User: The target is an HTH cro/C1-type domain-containing protein from Paenibacillaceae, possibly just one domain of it: MIMKFGAIMQACRERAGLSQEQMAERLHRTQSCISKIEKDKKVPDMSTFLLWVEATGAKDVAVAFLCGMDGISIMQNVMQFVGG

The starting design is a nanobody: EVQLVESGGGLVQAGESLRLSCAASGSTSSIYLWGWYRQPPGKQREGVAAIGWLGTTSYAESVKGRFAISKANAKNTVYLQMNSLRPEDTAVYYCKVDSGSGSYWGQGTQVTVSS

Predicted starting complex, target first:
Amino acid sequence: MIMKFGAIMQACRERAGLSQEQMAERLHRTQSCISKIEKDKKVPDMSTFLLWVEATGAKDVAVAFLCGMDGISIMQNVMQFVGG
Amino acid sequence: EVQLVESGGGLVQAGESLRLSCAASGSTSSIYLWGWYRQPPGKQREGVAAIGWLGTTSYAESVKGRFAISKANAKNTVYLQMNSLRPEDTAVYYCKVDSGSGSYWGQGTQVTVSS
Repeated sequence: MIMKFGAIMQACRERAGLSQEQMAERLHRTQSCISKIEKDKKVPDMSTFLLWVEATGAKDVAVAFLCGMDGISIMQNVMQFVGG
Repeated sequence: EVQLVESGGGLVQAGESLRLSCAASGSTSSIYLWGWYRQPPGKQREGVAAIGWLGTTSYAESVKGRFAISKANAKNTVYLQMNSLRPEDTAVYYCKVDSGSGSYWGQGTQVTVSS
């Protein structure tokens, strides 16, 4: 199964210590929009995904994505900081 | 350990333009997000524009098409070009950065738009 980006985006936000409201404020979106994206109820466009990764300081995810890594590989890299 | 200095504010008439600058100094290599915020009189501070280290931008709906954020990496400076100014844009404008060592705010610069 192809990993959906909602989990990666939520992991980035939580790793950065940001609430959904704080994330929404940085991206100029509503908290509801952030929640829907994290639950895969709304598909983010490329600019939203990139700014999300930038706003959470997730340079490892940004580099992996730009280098063509798939979502599973990206999530595995993010999960190593959570002890998993 | 990052210091921010805003400049470029002032009094202008509706329809005119201003360009705000925010010069960063200190440990600037770890900055990953630059933002402009504003606090209108008697209102809560609100986000205006943001730019990430890859150059991705975002804007509040109220300023889209009129304001443009940019950065000059060689100068460690972020800009906010404000065109077609309206009295509702009157506020103290703040620069903010998010970095690996924390978030930092500038002192703010007053922008006043008269009709």

How does it sit on the target?

Reply: Every structure here is a computational estimate, as is every gain, loss or tie; none is measured. Numbering runs sequentially along each chain, with no antibody scheme.

The nanobody covers two stretches of the target, around Arg26 and Glu54. At the first, binder Asp98 in CDR3 forms a salt bridge with target Arg26, whose positive charge also lies near binder Lys96. Framework Tyr37 hydrogen-bonds to target Glu25, and Ser58 in CDR2 to target Leu27 and His28. At the second, CDR2 residues Trp53, Leu54 and Thr56 all hydrogen-bond to target Glu54. In CDR1, Tyr32 rests on target residues 55 to 57, and Leu33 spans the two stretches.

User: If the D98Q variant were built, would it beat the starting design at binding the target?

Reply: Probably not; it is predicted to fall far short. Binder Asp98 pairs with target Arg26, and with glutamine the complex has no reliable model. Glutamine can hydrogen-bond but is neutral, which suggests the negative charge matters.

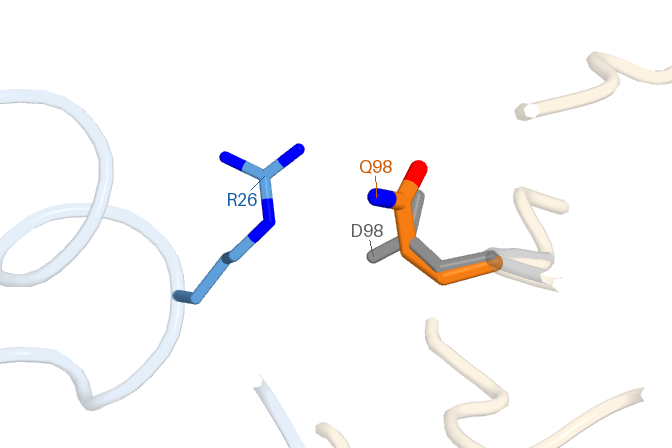
D98Q overlaid on the earlier pose near target Arg26, with the old side chain gray, the new one orange and target residues blue. Throughout, dashed lines are the polar contacts of just the one model drawn; some don't hold up in repeat predictions, and the text doesn't count them.

User: Any binding benefit from T56Y?

Reply: None; it is a large predicted liability. Binder Thr56 lies against target Ser47 and Leu51 and hydrogen-bonds to Glu54. Tyrosine leaves the placement uncertain, perhaps because its ring is too bulky so close to the helix.

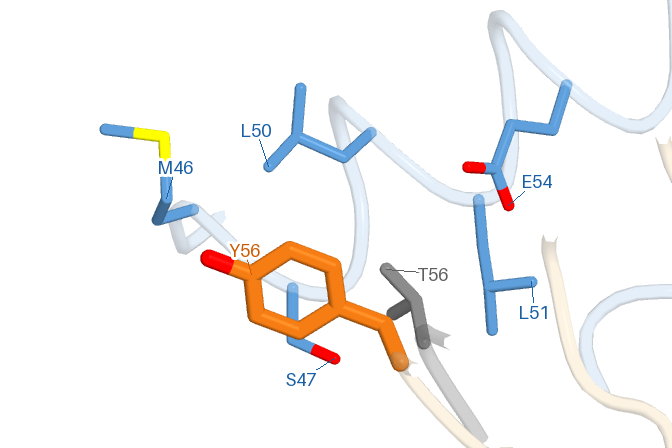
T56Y beside target Met46, Ser47, Leu50, Leu51 and Glu54.

User: Does D98W hurt binding?

Reply: Yes, badly, by the prediction, and no dependable arrangement emerges. Tryptophan could in principle stack against target Arg26, but like glutamine it cannot form the salt bridge. Both changes may also leave binder Lys96 facing that arginine without a balancing charge.

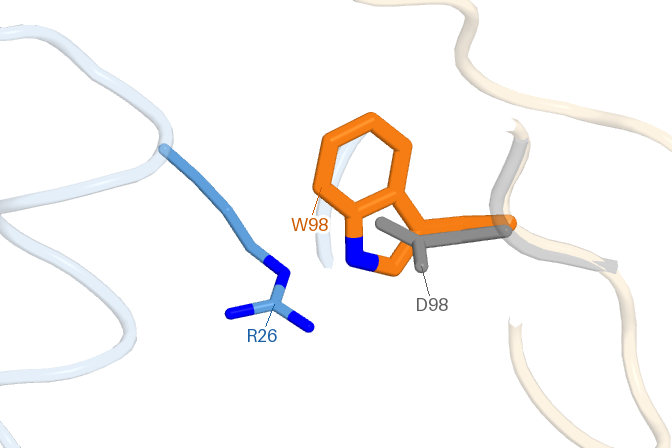
D98W overlaid on the earlier pose, with target Arg26.

User: What's the effect of Y59F on binding?

Reply: Positive, as modelled, so it becomes the baseline, the design that later trials build on. Binder position 59 in CDR2 only grazes target His28, with or without the tyrosine hydroxyl, so the contacts don't explain the gain.

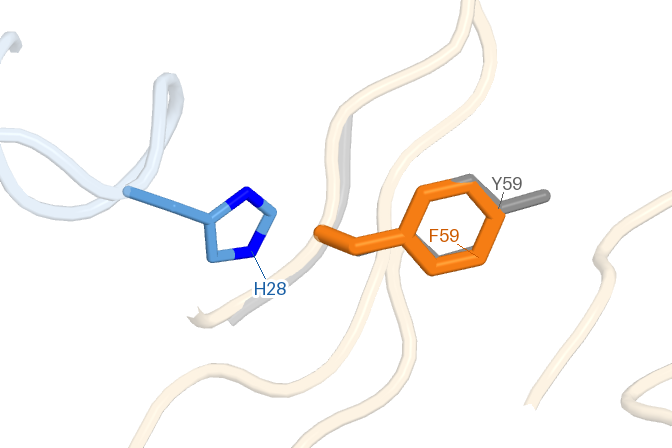
Y59F next to target His28.

User: Does W53R undermine what the baseline does well against the target?

Reply: Yes, severely, in the prediction. Binder Trp53 lies across target Glu54, Lys59 and Ala62, and its backbone bonds to Glu54. With arginine the docking is unresolved. Although it might pair with the glutamate, it gives up the broad ring and could be repelled by the lysine.

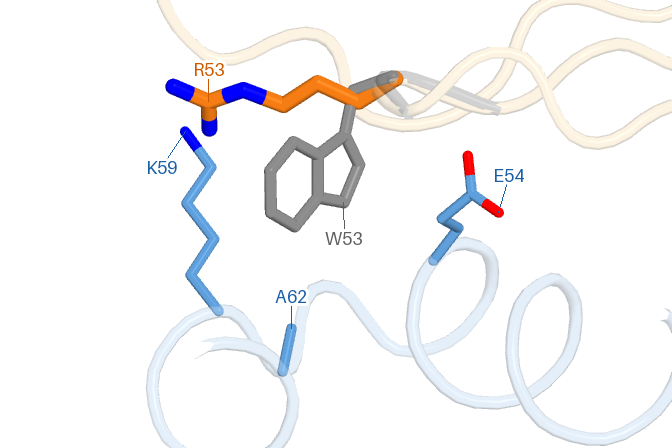
W53R overlaid on the earlier pose, with target Glu54, Lys59 and Ala62.

User: Would an L33F variant outdo the baseline?

Reply: Most likely, yes; it is predicted to bind better and is carried forward. Binder Leu33 touches target Arg26 and Ala55. Phenylalanine keeps both and reaches Leu51 and Glu54, while binder Ser58 also gains contact with Leu51. The larger ring seems to fill space between the two target stretches.

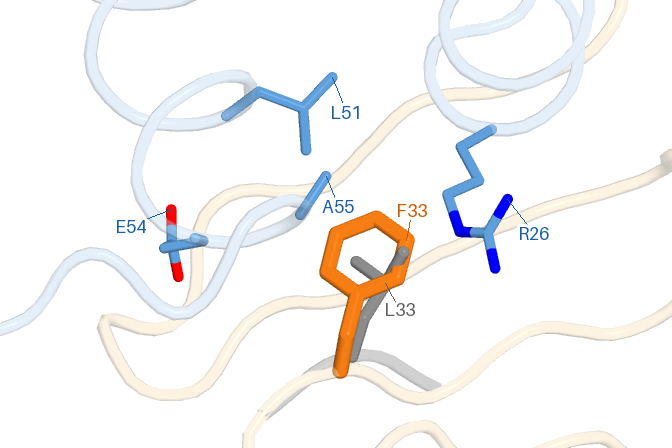
L33F among target Arg26, Leu51, Glu54 and Ala55.

User: Is there anything to gain from S58I?

Reply: No, the computed result is much worse. Binder Ser58 hydrogen-bonds to target His28 and the backbone of Leu27, besides touching Leu51. Isoleucine yields no trustworthy fit. It might suit the leucines, but it has no hydroxyl for this polar spot.

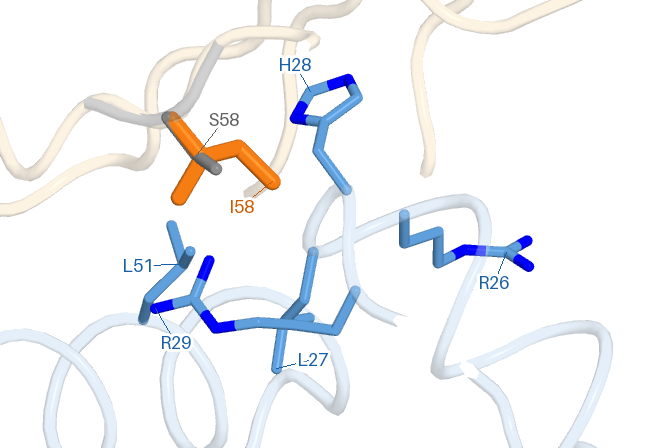
S58I overlaid on the earlier pose, with target Arg26, Leu27, His28, Arg29 and Leu51.

User: Does Y32I harm binding?

Reply: Yes, it is expected to do great harm. In the baseline, binder Tyr32 rests on target Thr56 and Gly57, where a helix gives way to a loop. With isoleucine, the nanobody cannot be placed with confidence. A branched side chain may cover that surface less well than a flat ring.

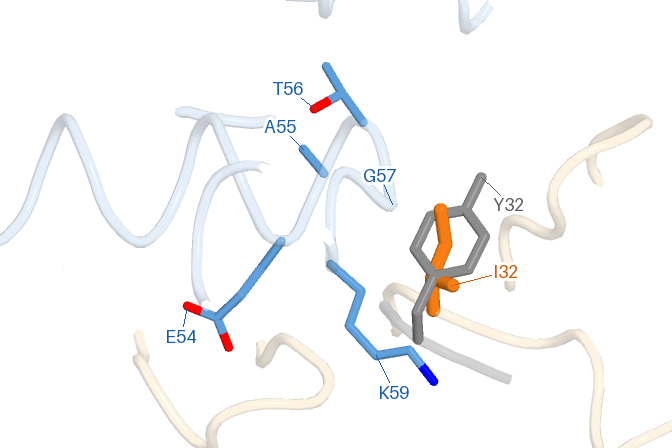
Y32I beside target Glu54, Ala55, Thr56, Gly57 and Lys59.

User: What does T56K do to binding?

Reply: Negative, and strongly so in the model. Lysine might seem a good partner for target Glu54, yet the complex is left undetermined. A long, charged chain probably cannot copy binder Thr56, which bonds to that glutamate while nestling against Ser47 and Leu51.

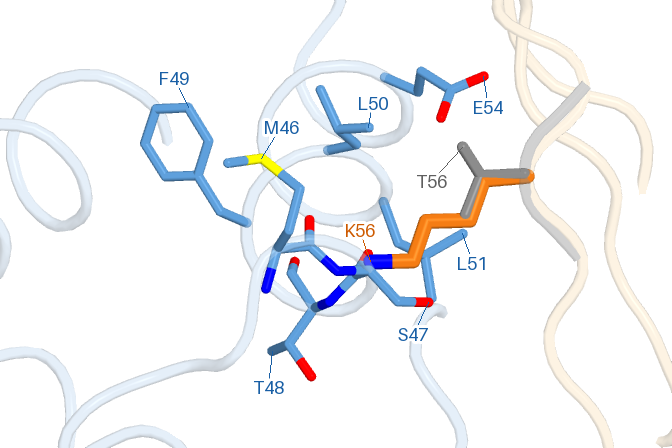
T56K overlaid on the earlier pose, with target Met46 through Leu51 and Glu54.

User: Does L54N undercut the baseline?

Reply: Yes, it is a large predicted setback, with no convincing binding mode. Binder Leu54 leans on target Glu54 and bonds to it through the backbone. Asparagine has the same backbone groups, so the trouble may be the loss of hydrophobic packing or a shift in loop shape.

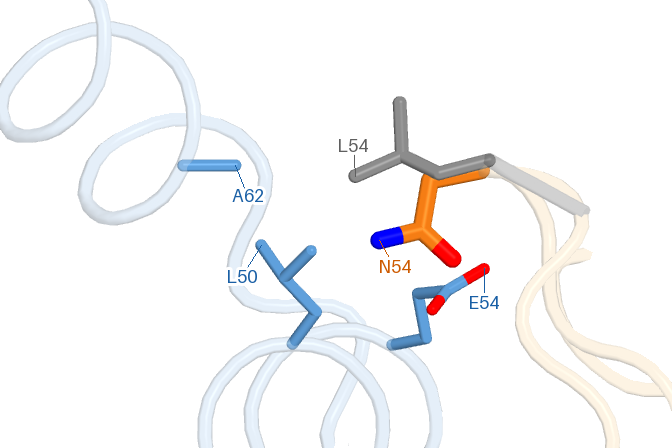
L54N overlaid on the earlier pose, with target Leu50, Glu54 and Ala62.

User: Suppose G52S were made. Would it beat the baseline?

Reply: Probably not; the prediction puts it far behind, without a settled orientation. Binder Gly52 only brushes target Glu54, which explains little. Possibly CDR2 needs glycine's flexibility here, or has no room for even a small side chain.

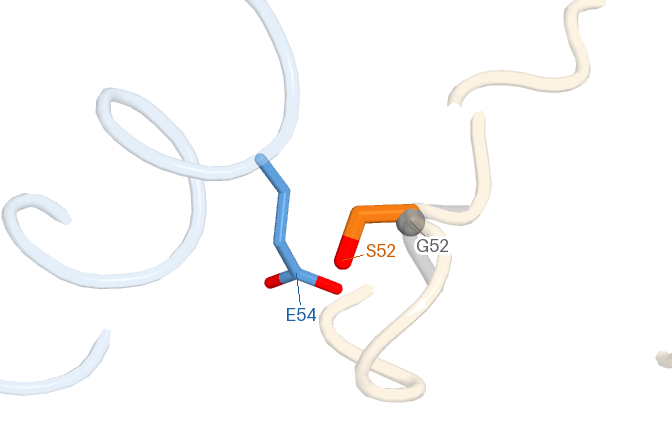
G52S overlaid on the earlier pose, with target Glu54.

User: Does T56Q bring any benefit?

Reply: None; it is another heavy predicted loss, and the interface is again uncertain. Glutamine could donate a hydrogen bond to target Glu54, but it reaches farther than threonine. Aromatic, charged and neutral polar replacements all fare poorly here, and all are larger, so compactness is the likely requirement.

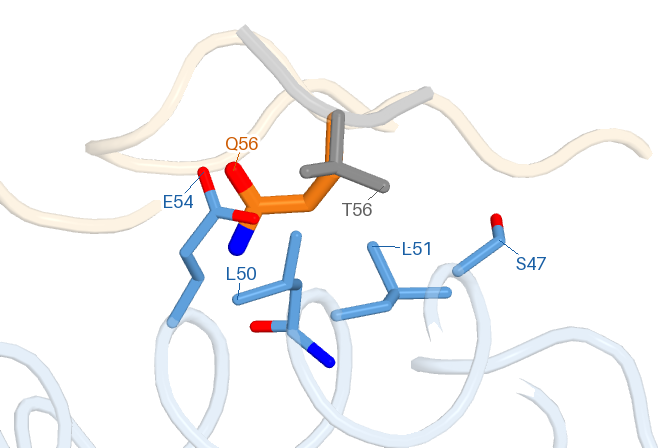
T56Q overlaid on the earlier pose, with target Ser47, Leu50, Leu51 and Glu54.

User: Is Y32L damaging?

Reply: Yes, modelled binding drops sharply. Binder Tyr32's contacts with target Thr56 and Gly57 give way to an unreliable structure. Leucine fares like isoleucine, so a hydrophobic side chain alone appears insufficient.

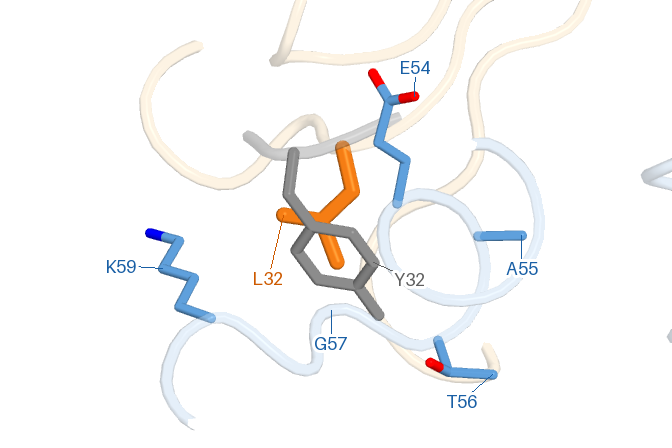
Y32L beside target Glu54, Ala55, Thr56, Gly57 and Lys59.

User: A verdict on the effect of L54Y?

Reply: Negative, by a wide computed margin. Binder Leu54 fits against target Glu54, whereas tyrosine gives no clear docking. Since asparagine also does poorly, the position may need both leucine's moderate size and its nonpolar character.

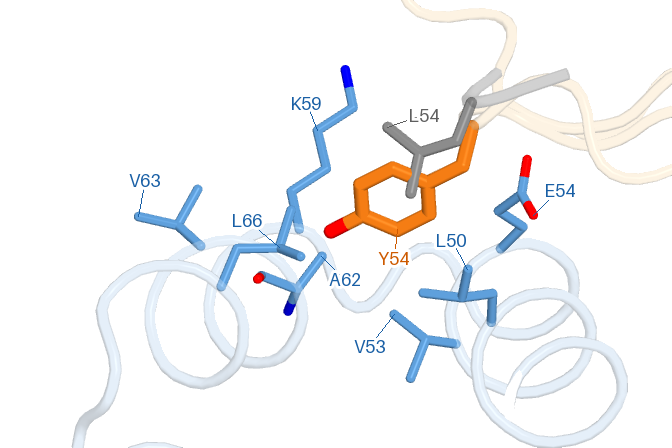
L54Y overlaid on the earlier pose, with target Leu50, Val53, Glu54, Lys59, Ala62, Val63 and Leu66.

User: Does S58G weaken what the baseline has?

Reply: Yes, greatly, according to the prediction, and where the binder sits becomes doubtful. Glycine adds no bulk, so crowding cannot explain this. Like isoleucine, it lacks serine's hydroxyl, which points to the hydrogen bonding with target Leu27 and His28 as the important feature.

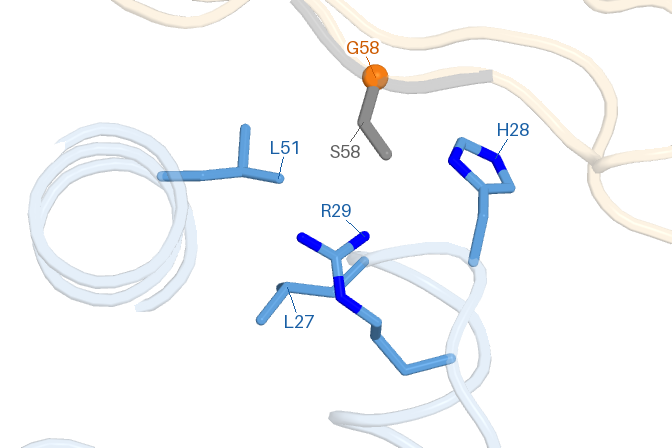
S58G overlaid on the earlier pose, with target Leu27, His28, Arg29 and Leu51.

User: Would a Y32H variant bind better than the baseline?

Reply: Most likely, yes; it is a predicted improvement and becomes the new baseline. Binder His32 keeps tyrosine's contacts with target Thr56 and Gly57 and adds hydrogen bonds to the backbone of Glu54 and Gly57. It seems to supply the flat ring that isoleucine and leucine lack, with nitrogens well placed for the end of the helix.

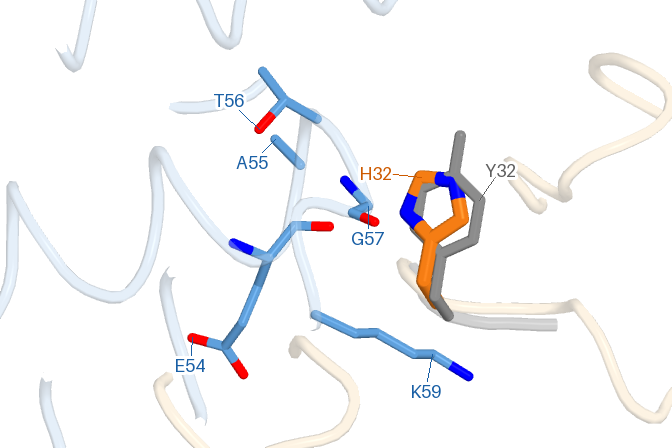
Y32H beside target Glu54, Ala55, Thr56, Gly57 and Lys59.

User: Any benefit from F59R?

Reply: No benefit and no harm are predicted, so Phe59 stays. Arginine skims target His28 just as phenylalanine does. Binder Trp53 loses the contacts it has in the baseline with target Val53 and Gly57, at no evident cost.

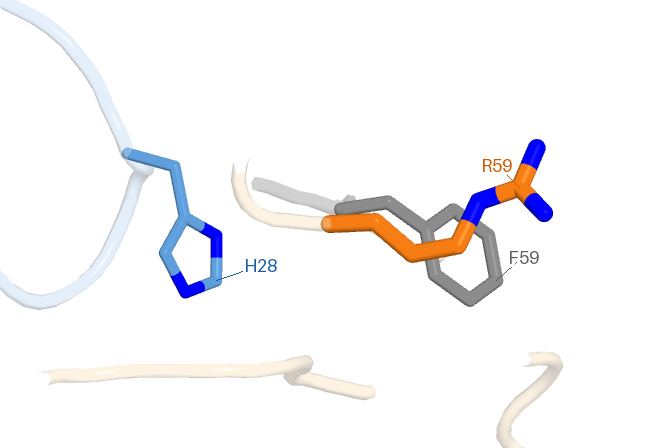
F59R next to target His28.

User: Which design comes out best overall?

Reply: The one carrying Y59F, L33F and Y32H, which has a confidently modelled interface and is predicted to bind far better than the start.

Its sequence is: EVQLVESGGGLVQAGESLRLSCAASGSTSSIHFWGWYRQPPGKQREGVAAIGWLGTTSFAESVKGRFAISKANAKNTVYLQMNSLRPEDTAVYYCKVDSGSGSYWGQGTQVTVSS

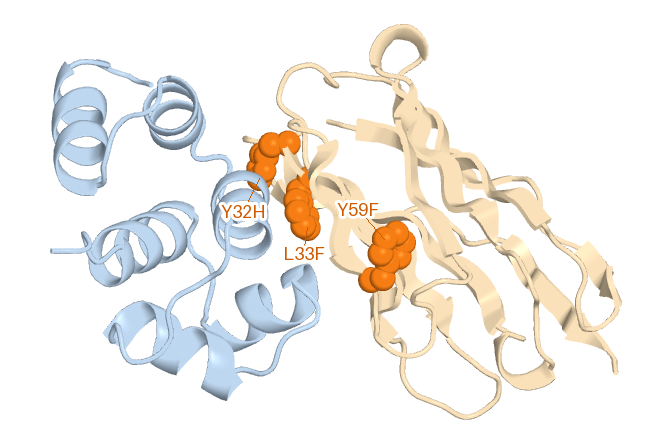
The whole final complex, with the target pale blue, the binder pale orange and the side chains that differ from the start as orange spheres.

User: What does this target want from a binder?

Reply: The predictions favor a close-fitting CDR2 around target Glu54. That means Gly52, a broad aromatic at 53, a medium hydrophobic residue at 54 and a compact hydrogen-bonding one at 56, with backbone bonds from binder residues 53 through 56 converging on the glutamate.

At the other stretch, they favor a negative charge at binder 98 for target Arg26 and a small hydroxyl at 58 for target Leu27 and His28. Binder Tyr37 keeps its bond to target Glu25, though no trial tests it.

In CDR1, they favor rings: phenylalanine at 33 to span the two stretches, and histidine at 32 to bond to the target's backbone. Position 59 is peripheral and accepts phenylalanine or arginine about equally.

They argue against removing the charge at 98 or the hydroxyl at 58, enlarging 52 or 56, and putting aliphatic residues at 32 or asparagine or tyrosine at 54. Aiming a positive charge at target Glu54 from binder 53 or 56 also looks like a poor trade for the existing fit.